How can a binder cover exposed aromatic rings while also satisfying the charged groups beside them? That is the problem posed by this site on the antitoxin SocA-like Panacea domain-containing protein from Bacillota. Its helices present phenylalanine, tyrosine and isoleucine, which suit nonpolar partners, close to aspartates, which need water, hydrogen bonds or a positive charge.

Target: MKAIEVAKWFINELHPEPLKLQKLLYLAQGFSFAFYDRELFEDNIEAWVHGPVVPIVYHEYSSFKYNPISMNYELNDFSKDDQDVLNYVKDNYAKYDSKFLEEMTHNQEPWLMSRDGLDPDEKSDKTISKSAIASYFTSFINQPEEEAWD

Starting nanobody: QVQLQESGGGLVQAGGSLRVSCAASGRTSSILAIAWFRQAPGKEREFLAAMRIVNRLDYGDSVRGRFTISRDYAKNSVDLQLDGLRPEDTAVYYCAAARRMNYVDDPGALDYWGQGTQVTVSS

A model of the two together, with the target as the first chain:
Amino acid sequence: MKAIEVAKWFINELHPEPLKLQKLLYLAQGFSFAFYDRELFEDNIEAWVHGPVVPIVYHEYSSFKYNPISMNYELNDFSKDDQDVLNYVKDNYAKYDSKFLEEMTHNQEPWLMSRDGLDPDEKSDKTISKSAIASYFTSFINQPEEEAWD
Amino acid sequence: QVQLQESGGGLVQAGGSLRVSCAASGRTSSILAIAWFRQAPGKEREFLAAMRIVNRLDYGDSVRGRFTISRDYAKNSVDLQLDGLRPEDTAVYYCAAARRMNYVDDPGALDYWGQGTQVTVSS
């Protein structure tokens, strides 16, 4: 589907600020690969300074700056499988603020590899490949936290 | 690297109940779904129920309303409560696990299988 439709779901449920919305979209894409071996949305994710961003969604909501996106939408139907992904991200990650989520993504291979050779504050619009996202999140779910899975 | 062990099978009279349990060991953090199947002599494996890491359950049509899948967090097991048992429910009951959440009702999509537990329902 299109990332803007996924964004509308998160906006209805959470009224996130714009930068947090971007991290939720990135996580939803990653967990769709991990859970269902498919992309959630077709739109590209880019490796910006402050973490992964979906540019088409960012430009739609950037005027809210650091404020909650106070929109409410009538949603298209989501499949049960897609709702599993969206609810998982909401239930496990929506409690974190934008700064925490940014730092988390800065420690993940998809963002790091897409920024290879760049200074930490260097602007970039390099695409984070879907294969990198899929590989990372599939491994992330399958990695033991060593003795944590007991 | 994941081992599944079923327990709780046995002999029961028609109309009775049993609880079968699935305990997983090994790299269990990789498991995103656990499903129950059964196989009667001369028949193919039949999907009964599935539980995913998310809060969504599925049931096979033949057992909806009679069987209940649940998670026992204290035992870290996935149980199937078998109520209203009939002689045609006689089968080997299998626990299976998957590293994906899609197609959990297709035996070909399950990555790990237990050895099964026999349930026999007498008339």
């Amino acid at each position: 589907m299109k990332a803007i439709e996924v964004a509308k779901w998160f906006i209805n449920e959470l009224h996130p600020e714009p930068l947090k919305l971007q991290k939720l979209l990135y996580l939803a894409q990653g967990f769709s690969f991990a859970f269902y071996d498919r992309e959630l949305f077709e739109d590209n994710i880019e490796a910006w300074v402050h973490g992964p961003v979906v540019p088409i969604v960012y430009h739609e909501y950037s005027s809210f700056k650091y404020n909650p996106i106070s929109m409410n939408y009538e949603l298209n139907d989501f499949s049960k499988d897609d709702q599993d992904v969206l609810n998982y991200v909401k239930d496990n990650y929506a409690k974190y603020d934008s700064k925490f989520l940014e730092e988390m993504t800065h420690n993940q291979e998809p963002w790091l590899m897409s920024r290879d050779g760049l200074d930490p504050d260097e602007k970039s619009d390099k695409t984070i490949s879907k294969s990198a996202i899929a590989s990372y999140f599939t491994s992330f779910i399958n990695q033991p936290e060593e003795e944590a899975w007991d | 690297q994941v081992q599944l062990q079923e327990s709780g099978g046995g002999l029961v009279q028609a109309g009775g109940s049993l609880r079968v349990s699935c305990a997983a060991s090994g790299r269990t953090s990789s498991i995103l779904a656990i499903a129950w199947f059964r196989q009667a002599p001369g028949k193919e494996r039949e999907f009964l129920a599935a539980m995913r890491i998310v809060n969504r359950l599925d049931y096979g049509d033949s057992v909806r309303g009679r069987f209940t899948i649940s998670r026992d967090y204290a035992k870290n097991s996935v149980d199937l409560q078998l109520d209203g048992l009939r002689p045609e429910d006689t089968a080997v009951y299998y626990c299976a696990a998957a590293r994906r959440m899609n197609y959990v009702d297709d035996p070909g999509a399950l990555d790990y299988w237990g050895q099964g537990t026999q349930v026999t329902v007498s008339s």

All structures and outcomes here are computed, so read any effect on binding as a prediction, not a measurement. Residues are numbered sequentially along each chain, not by an antibody scheme. Each step changes the binder's loops (CDR1, CDR2 and CDR3) and is compared with the parent, the best design so far. Only a variant that ranks better replaces it.

## Step 1: R27G/R100F

Binder R27 in CDR1 only grazes target P144, while R100 in CDR3 forms a salt bridge with target D37 and a hydrogen bond to the backbone of A34. Can glycine and phenylalanine replace these arginines?

Result: The variant ranks far worse and cannot be placed reliably on the target. Losing the charge beside D37 is a plausible cause, though glycine may also loosen CDR1.

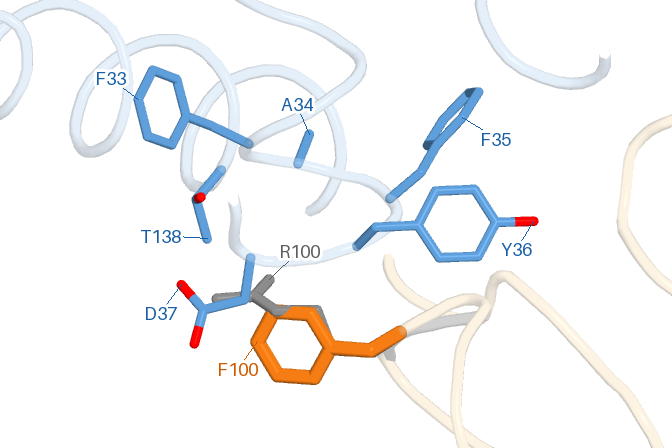
R100F laid onto the parent's pose near target F33 to D37 and T138, with the old side chain gray, the new one orange and target residues blue. The close-ups each come from a single predicted structure, whose polar contacts are dashed; only those that persist from model to model count as bonds in the text.

## Step 2: S29T

In CDR1, S29 rests against target W149. What happens when threonine keeps the hydroxyl and adds a methyl group?

Result: The ranking is essentially unchanged, and serine stays. T29 only brushes target I141, Q143 and E145, so the methyl seems to find nothing useful to fill.

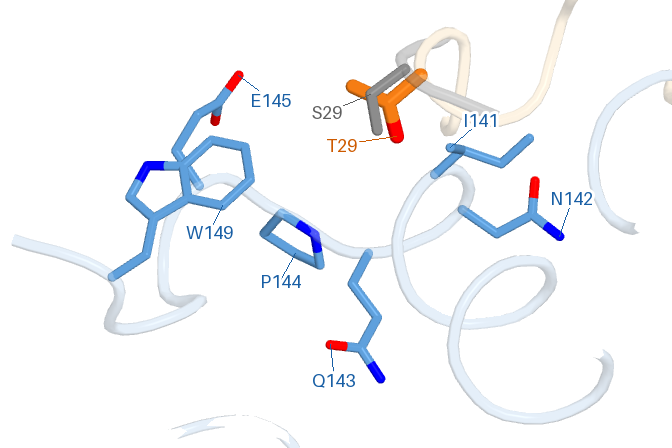
S29T with target I141 to E145 and W149.

## Step 3: V54R/R56D

In CDR2, V54 lies against target D84 and Y88, and R56 forms salt bridges with target D81 and D84. Can the arginine move to position 54, with aspartate taking its old place?

Result: This design ranks far worse, with no dependable pose. D56 would face like charges and R54 could crowd a spot that fits valine, so either may be responsible.

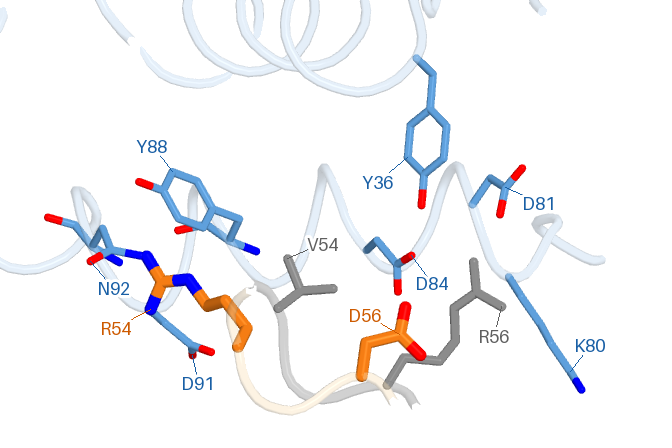
V54R/R56D laid onto the parent's pose, with target residues including D81, D84 and Y88.

## Step 4: R56S

Besides its salt bridges, binder R56 hydrogen-bonds to target Y36 and lies along K80. Is a small, neutral serine enough here?

Result: Serine ranks far worse, and no convincing complex emerges. This single change shows that the arginine matters, probably because serine has neither the reach nor the charge to pair with the target's aspartates.

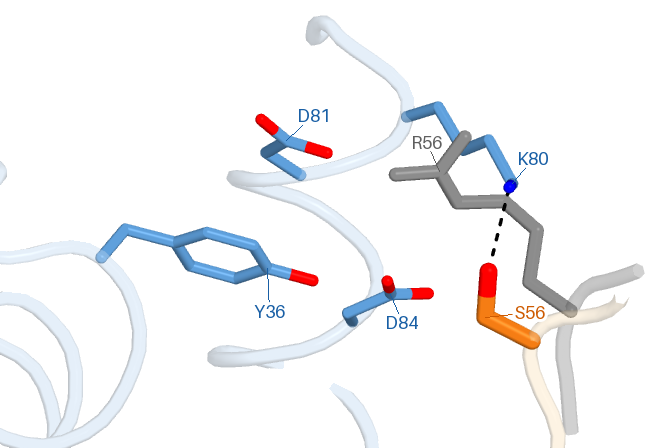
R56S with target Y36, K80, D81 and D84.

## Step 5: R100K

Binder R100 pairs with target D37 and bonds to the backbone of A34. How does lysine, with the same charge on a smaller tip, compare?

Result: Lysine ranks better and is carried forward. K100 keeps those interactions and adds a hydrogen bond to the backbone of target F33, while binder I53 gains contact with target W149. The compact ammonium group may fit among the backbone carbonyls more easily than a flat guanidinium.

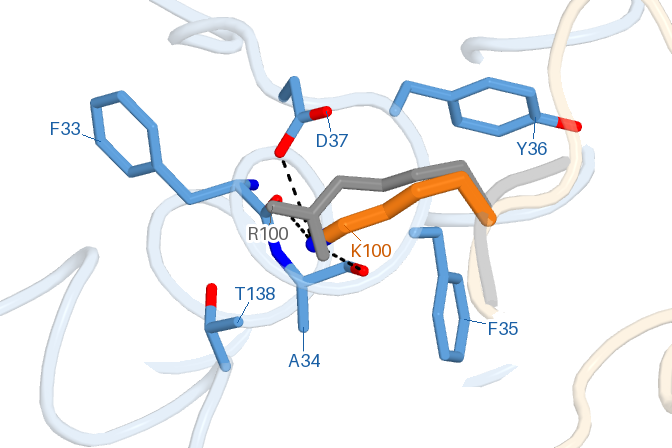
R100K with target F33 to D37 and T138.

## Step 6: S30I/I53F

In this parent, S30 of CDR1 has no lasting contact, and I53 of CDR2 touches target F35 and W149. What do larger, nonpolar side chains do here?

Result: The pair ranks better, and both changes stay. I30 settles against target N142, and F53 meets target F35, Y88 and I141. Binder V54 also gains target F35, while binder L32 loses I141. Fuller coverage of the aromatic patch likely helps, but neither change can be credited alone.

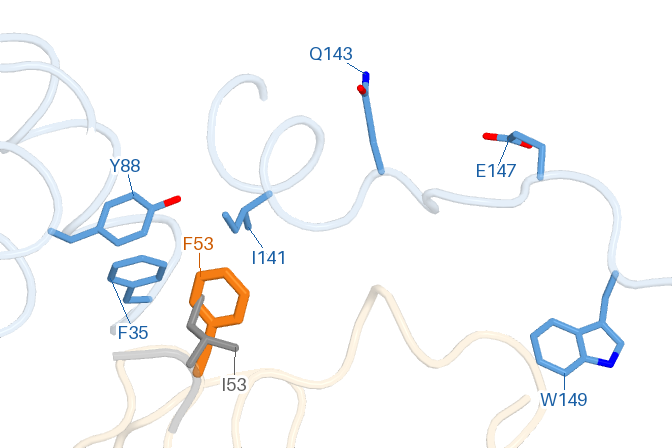
I53F with target residues including F35, Y88, I141 and W149.

## Step 7: S29I/V54K/M101L

Binder S29 now hydrogen-bonds to the backbone of target N142, and binder V54 touches target F35 and D84. In CDR3, M101 lies against target F35 and Y36, bonding backbone to backbone with F35. How does changing all three loops fare?

Result: It ranks far worse and yields no trustworthy pose. The missing hydroxyl, a charge beside target F35 and leucine's branched shape are all possible causes that this step cannot separate.

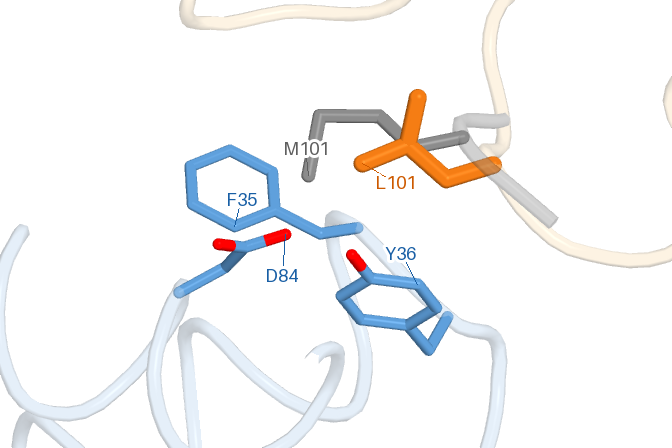
M101L with target F35, Y36 and D84.

## Step 8: G26L/S29L

Binder G26 has no regular partner, whereas S29 bonds to target N142 and touches P144. Does CDR1 benefit from leucine at both positions?

Result: The variant ranks far worse, and the binder shifts. Neither leucine holds a contact. Binder S25 and R27 reach target E145, and binder F53 trades target I141 for Y36, but binder I30 and L32 leave target N142 and F35, respectively. The loop may have lost an anchor, the flexibility of glycine, or both.

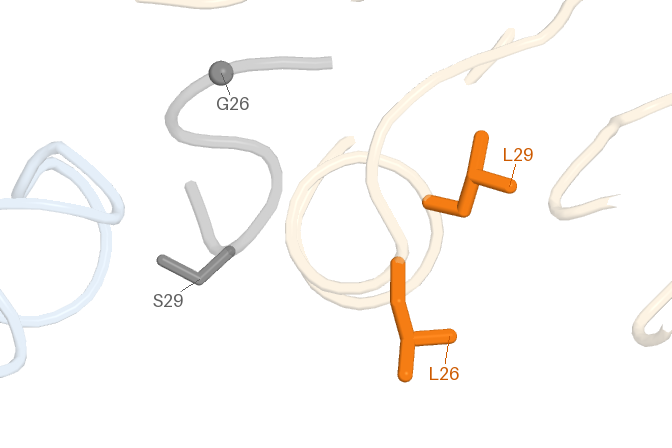
G26L/S29L with the parent laid onto the new pose and no target residue near enough to draw.

## Step 9: V54T

Binder V54 sits against target F35 and D84. What follows when threonine swaps one of its methyl groups for a hydroxyl?

Result: Threonine ranks better and joins the parent. T54 keeps those contacts, touches target Y88 and hydrogen-bonds to D84. Binder L32 regains target I141, although binder R56 loses its salt bridge to D84. A small branched residue seems to suit this border between rings and charge.

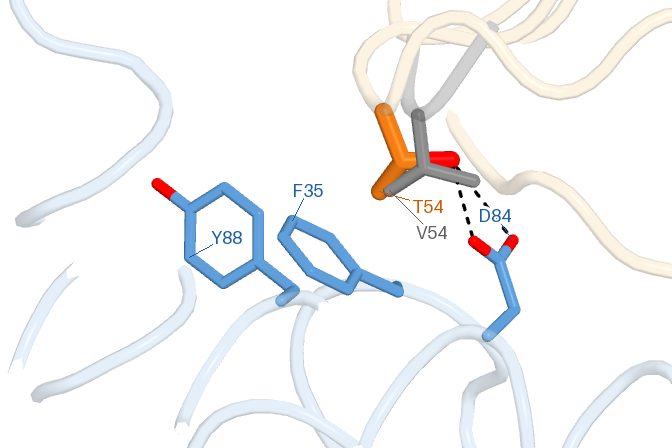
V54T with target F35, D84 and Y88.

## Step 10: K100M/N102T

Binder K100 now lies beside target D37 and hydrogen-bonds to T138 and the backbone of F33 and A34. Nearby in CDR3, N102 touches target Y36. Can methionine and threonine fill these places?

Result: Together they rank far worse, leaving the pose uncertain. Methionine resembles lysine in length but cannot donate its hydrogen bonds, which may explain the drop, though T102 could contribute.

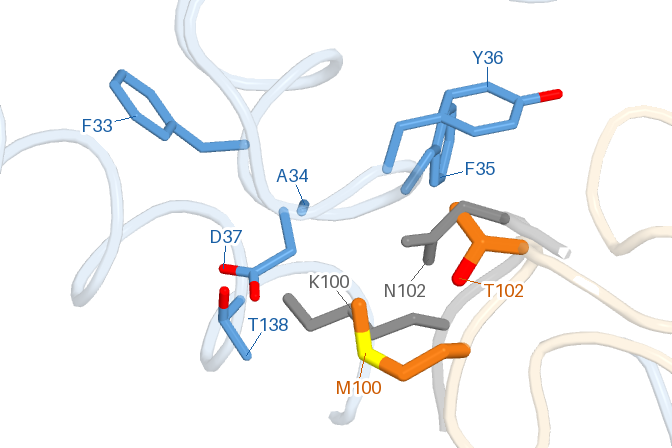
K100M/N102T with target F33 to D37 and T138.

## Step 11: T54V/N102R/Y103D

Binder T54 bonds to target D84, binder N102 touches target Y36, and binder Y103 has no stable contact. What if valine returns while CDR3 gains a pair of opposite charges?

Result: The combination ranks far worse, without a reliable pose. Valine was accommodated in earlier parents, so suspicion falls on the CDR3 changes, which might disturb the loop's shape or its fit against target Y36.

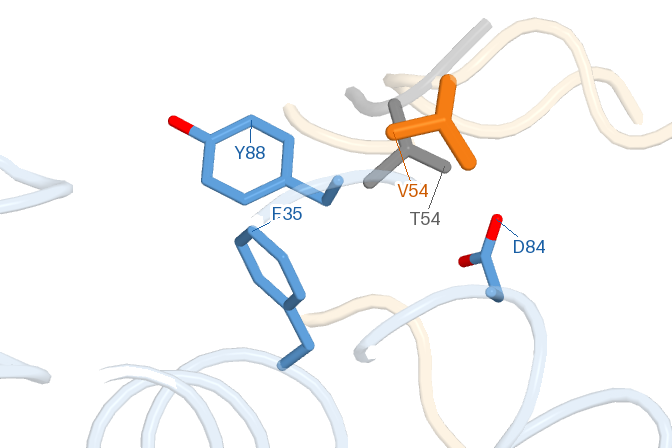
T54V with target F35, D84 and Y88.

## Step 12: M101Q

Binder M101 lies against the rings of target F35 and Y36, with D84 nearby. Would glutamine, similar in length but polar, suit this spot?

Result: Glutamine ranks far worse. Yet Q101 keeps the packing and the backbone bond, and adds hydrogen bonds to target Y36 and D84, so the contacts alone do not explain the outcome. Perhaps stripping water from the amide costs more than those bonds repay.

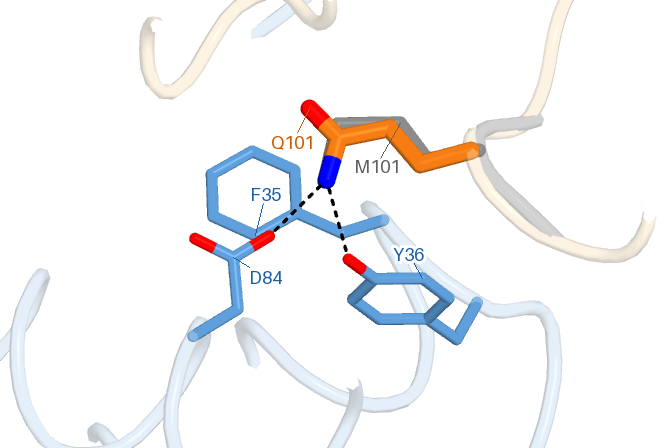
M101Q with target F35, Y36 and D84.

## Step 13: I34T

In CDR1, I34 touches W149, near the end of the target chain. What does the smaller, more polar threonine do?

Result: The variant ranks about level with the parent and is not kept. The pose shifts, and binder positions 31, 34 and 71 all lose target W149, while binder R56 recovers its salt bridge to target D84. Either these effects offset each other or the tryptophan contributes little.

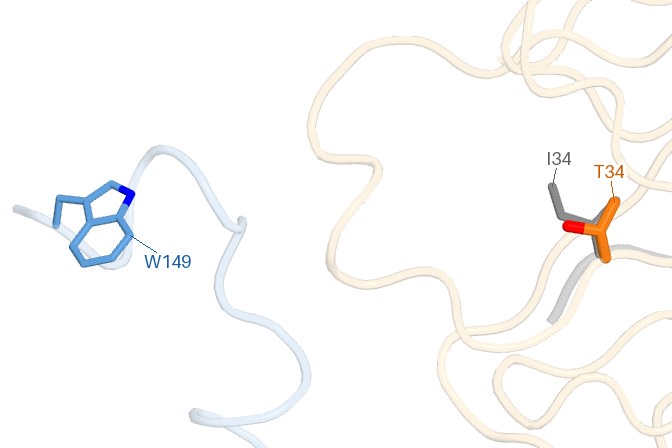
I34T with target W149.

## Step 14: T28I/I30W

Binder T28 skims target W149, and binder I30 rests on target N142. Is more nonpolar bulk useful along this part of CDR1?

Result: This pair ranks worse. I28 makes only glancing contact with target A148 and W149, and W30 still touches just N142. The added surface probably remains largely exposed to water.

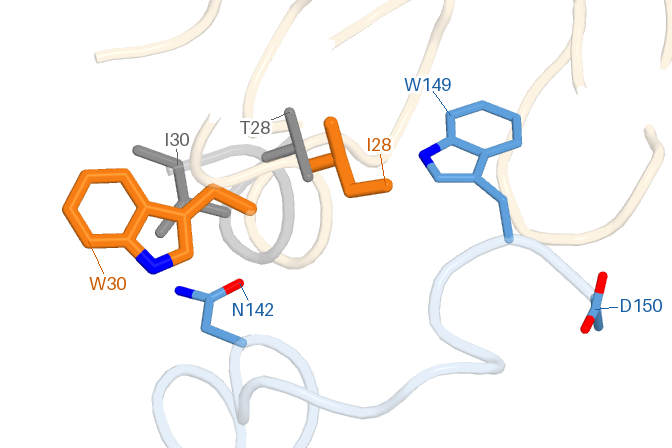
T28I/I30W with target N142, W149 and D150.

## Step 15: I34T/T54V/L57T

Binder I34 touches target W149, binder T54 bonds to target D84, and L57 in CDR2 has no persistent contact. How do threonines at 34 and 57 combine with valine at 54?

Result: The design ranks better, and all three changes are kept. In a shifted pose, V54 touches target F35, D84 and Y88, neither new threonine holds a contact, and binder I31 and R71 release target W149. Salt bridges return between binder R56 and target D84 and between binder K100 and target D37, and K100 also meets target F35. These gains may outweigh the lost contacts, but no single change is isolated as the cause.

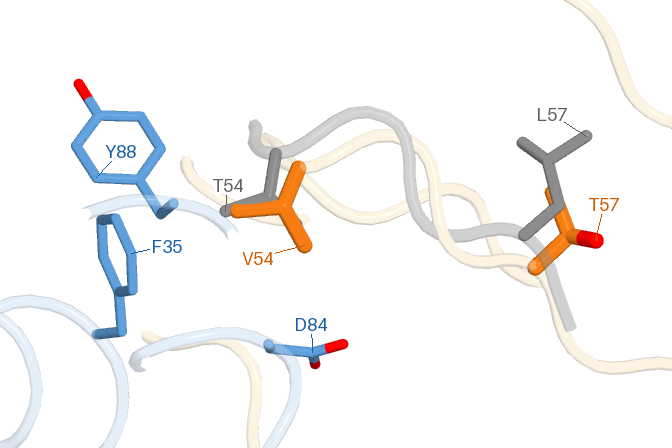
T54V/L57T with target F35, D84 and Y88.

## Step 16: M101Q

In the new parent, M101 still lies against target F35 and Y36. Does glutamine fare differently in this setting?

Result: Again it ranks far worse, this time with no credible pose. The same outcome in two parents strengthens the inference that these rings favor a nonpolar neighbor.

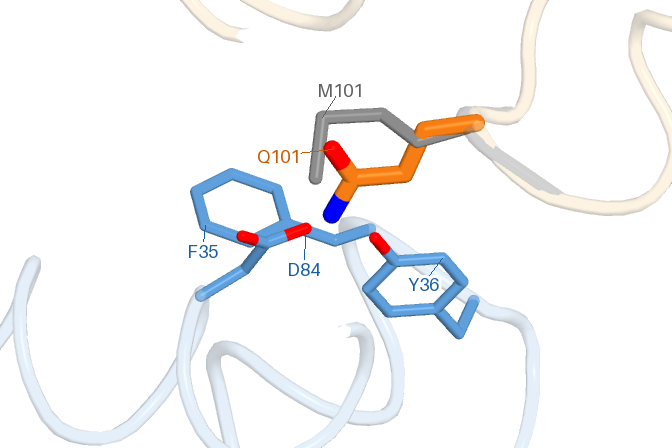
M101Q laid onto the parent's pose, with target F35, Y36 and D84.

## Step 17: K100R/N102R

Binder K100 pairs with target D37 and bonds to F33, A34 and T138, while binder N102 touches target Y36. What does arginine offer at both positions?

Result: The variant ranks far worse. R102 adds a hydrogen bond to the backbone of target Y36, but R100 merely touches D37, without lysine's salt bridge or hydrogen bonds. Arginine did form that bridge in the starting design, so R102 or the altered parent may share responsibility.

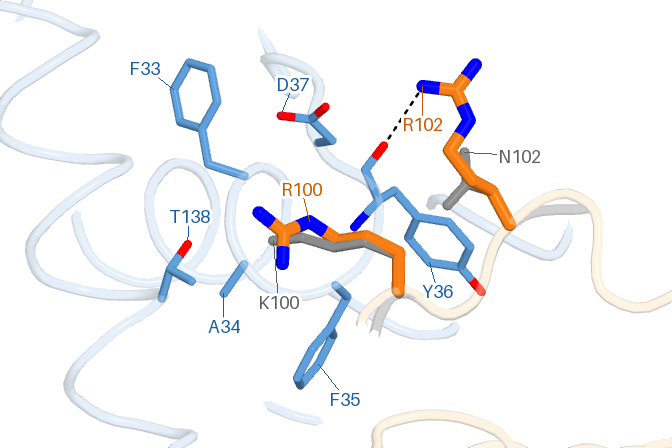
K100R/N102R with target F33 to D37 and T138.

## Step 18: S29L

Binder S29 bonds to the backbone of target N142 and rests on P144. What does leucine do here when binder G26 is left alone?

Result: On its own, leucine ranks far worse. The pose moves, L29 finds no steady partner, and binder I30 and L32 lose their hold on target N142, F35 and I141. New contacts, including a salt bridge from binder R52 to target D81, do not compensate. Since threonine was tolerated earlier, this position probably needs a small side chain with a hydroxyl.

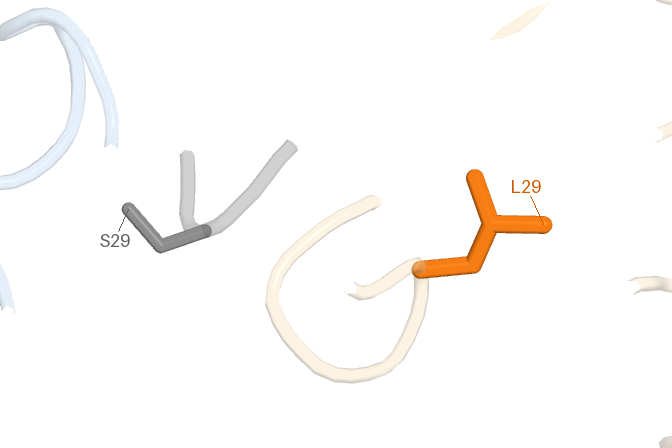
S29L with the parent laid onto the new pose and no target residue near enough to draw.

## What this target wants

The best design carries S30I/I34T/I53F/L57T/R100K, with position 54 back at its original valine. It ranks far better than the start, and its interface is predicted with confidence.

Final nanobody: QVQLQESGGGLVQAGGSLRVSCAASGRTSIILATAWFRQAPGKEREFLAAMRFVNRTDYGDSVRGRFTISRDYAKNSVDLQLDGLRPEDTAVYYCAAARKMNYVDDPGALDYWGQGTQVTVSS

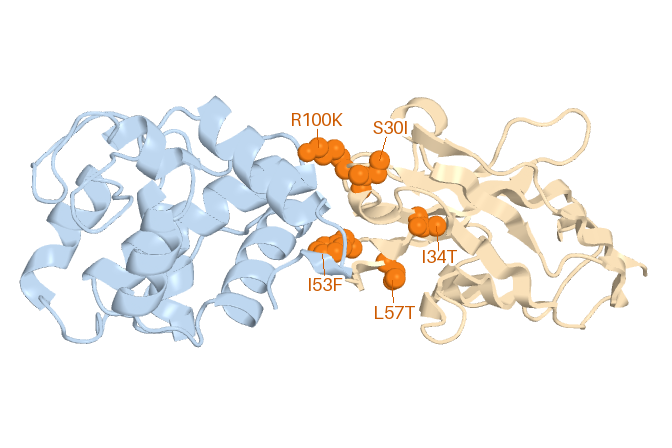
The whole final complex, with the target pale blue, the binder pale orange and side chains that differ from the start as orange spheres.

The predictions favor a nonpolar center, with binder L32, F53, V54 and M101 covering target F35, Y36, Y88 and I141. Position 54 suits a small branched residue, either valine or threonine, while position 101 favors methionine over glutamine even when glutamine adds hydrogen bonds.

Around that center, they favor precisely placed polar groups: arginine at 56 for target D81 and D84, lysine at 100 for target D37 and the neighboring backbone, and a small hydroxyl side chain at 29 for the backbone of target N142. Binder I30 and N102 complete the rim, though neither was changed alone, and contact with target W149 appears dispensable.

The predictions argue against removing the charge at 56, placing leucine at 29 or putting an amide at 101. Less certainly, because the changes came in groups, they also discourage a neutral residue at 100, long charged residues at 54 or 102, and extra bulk at 28 and 30.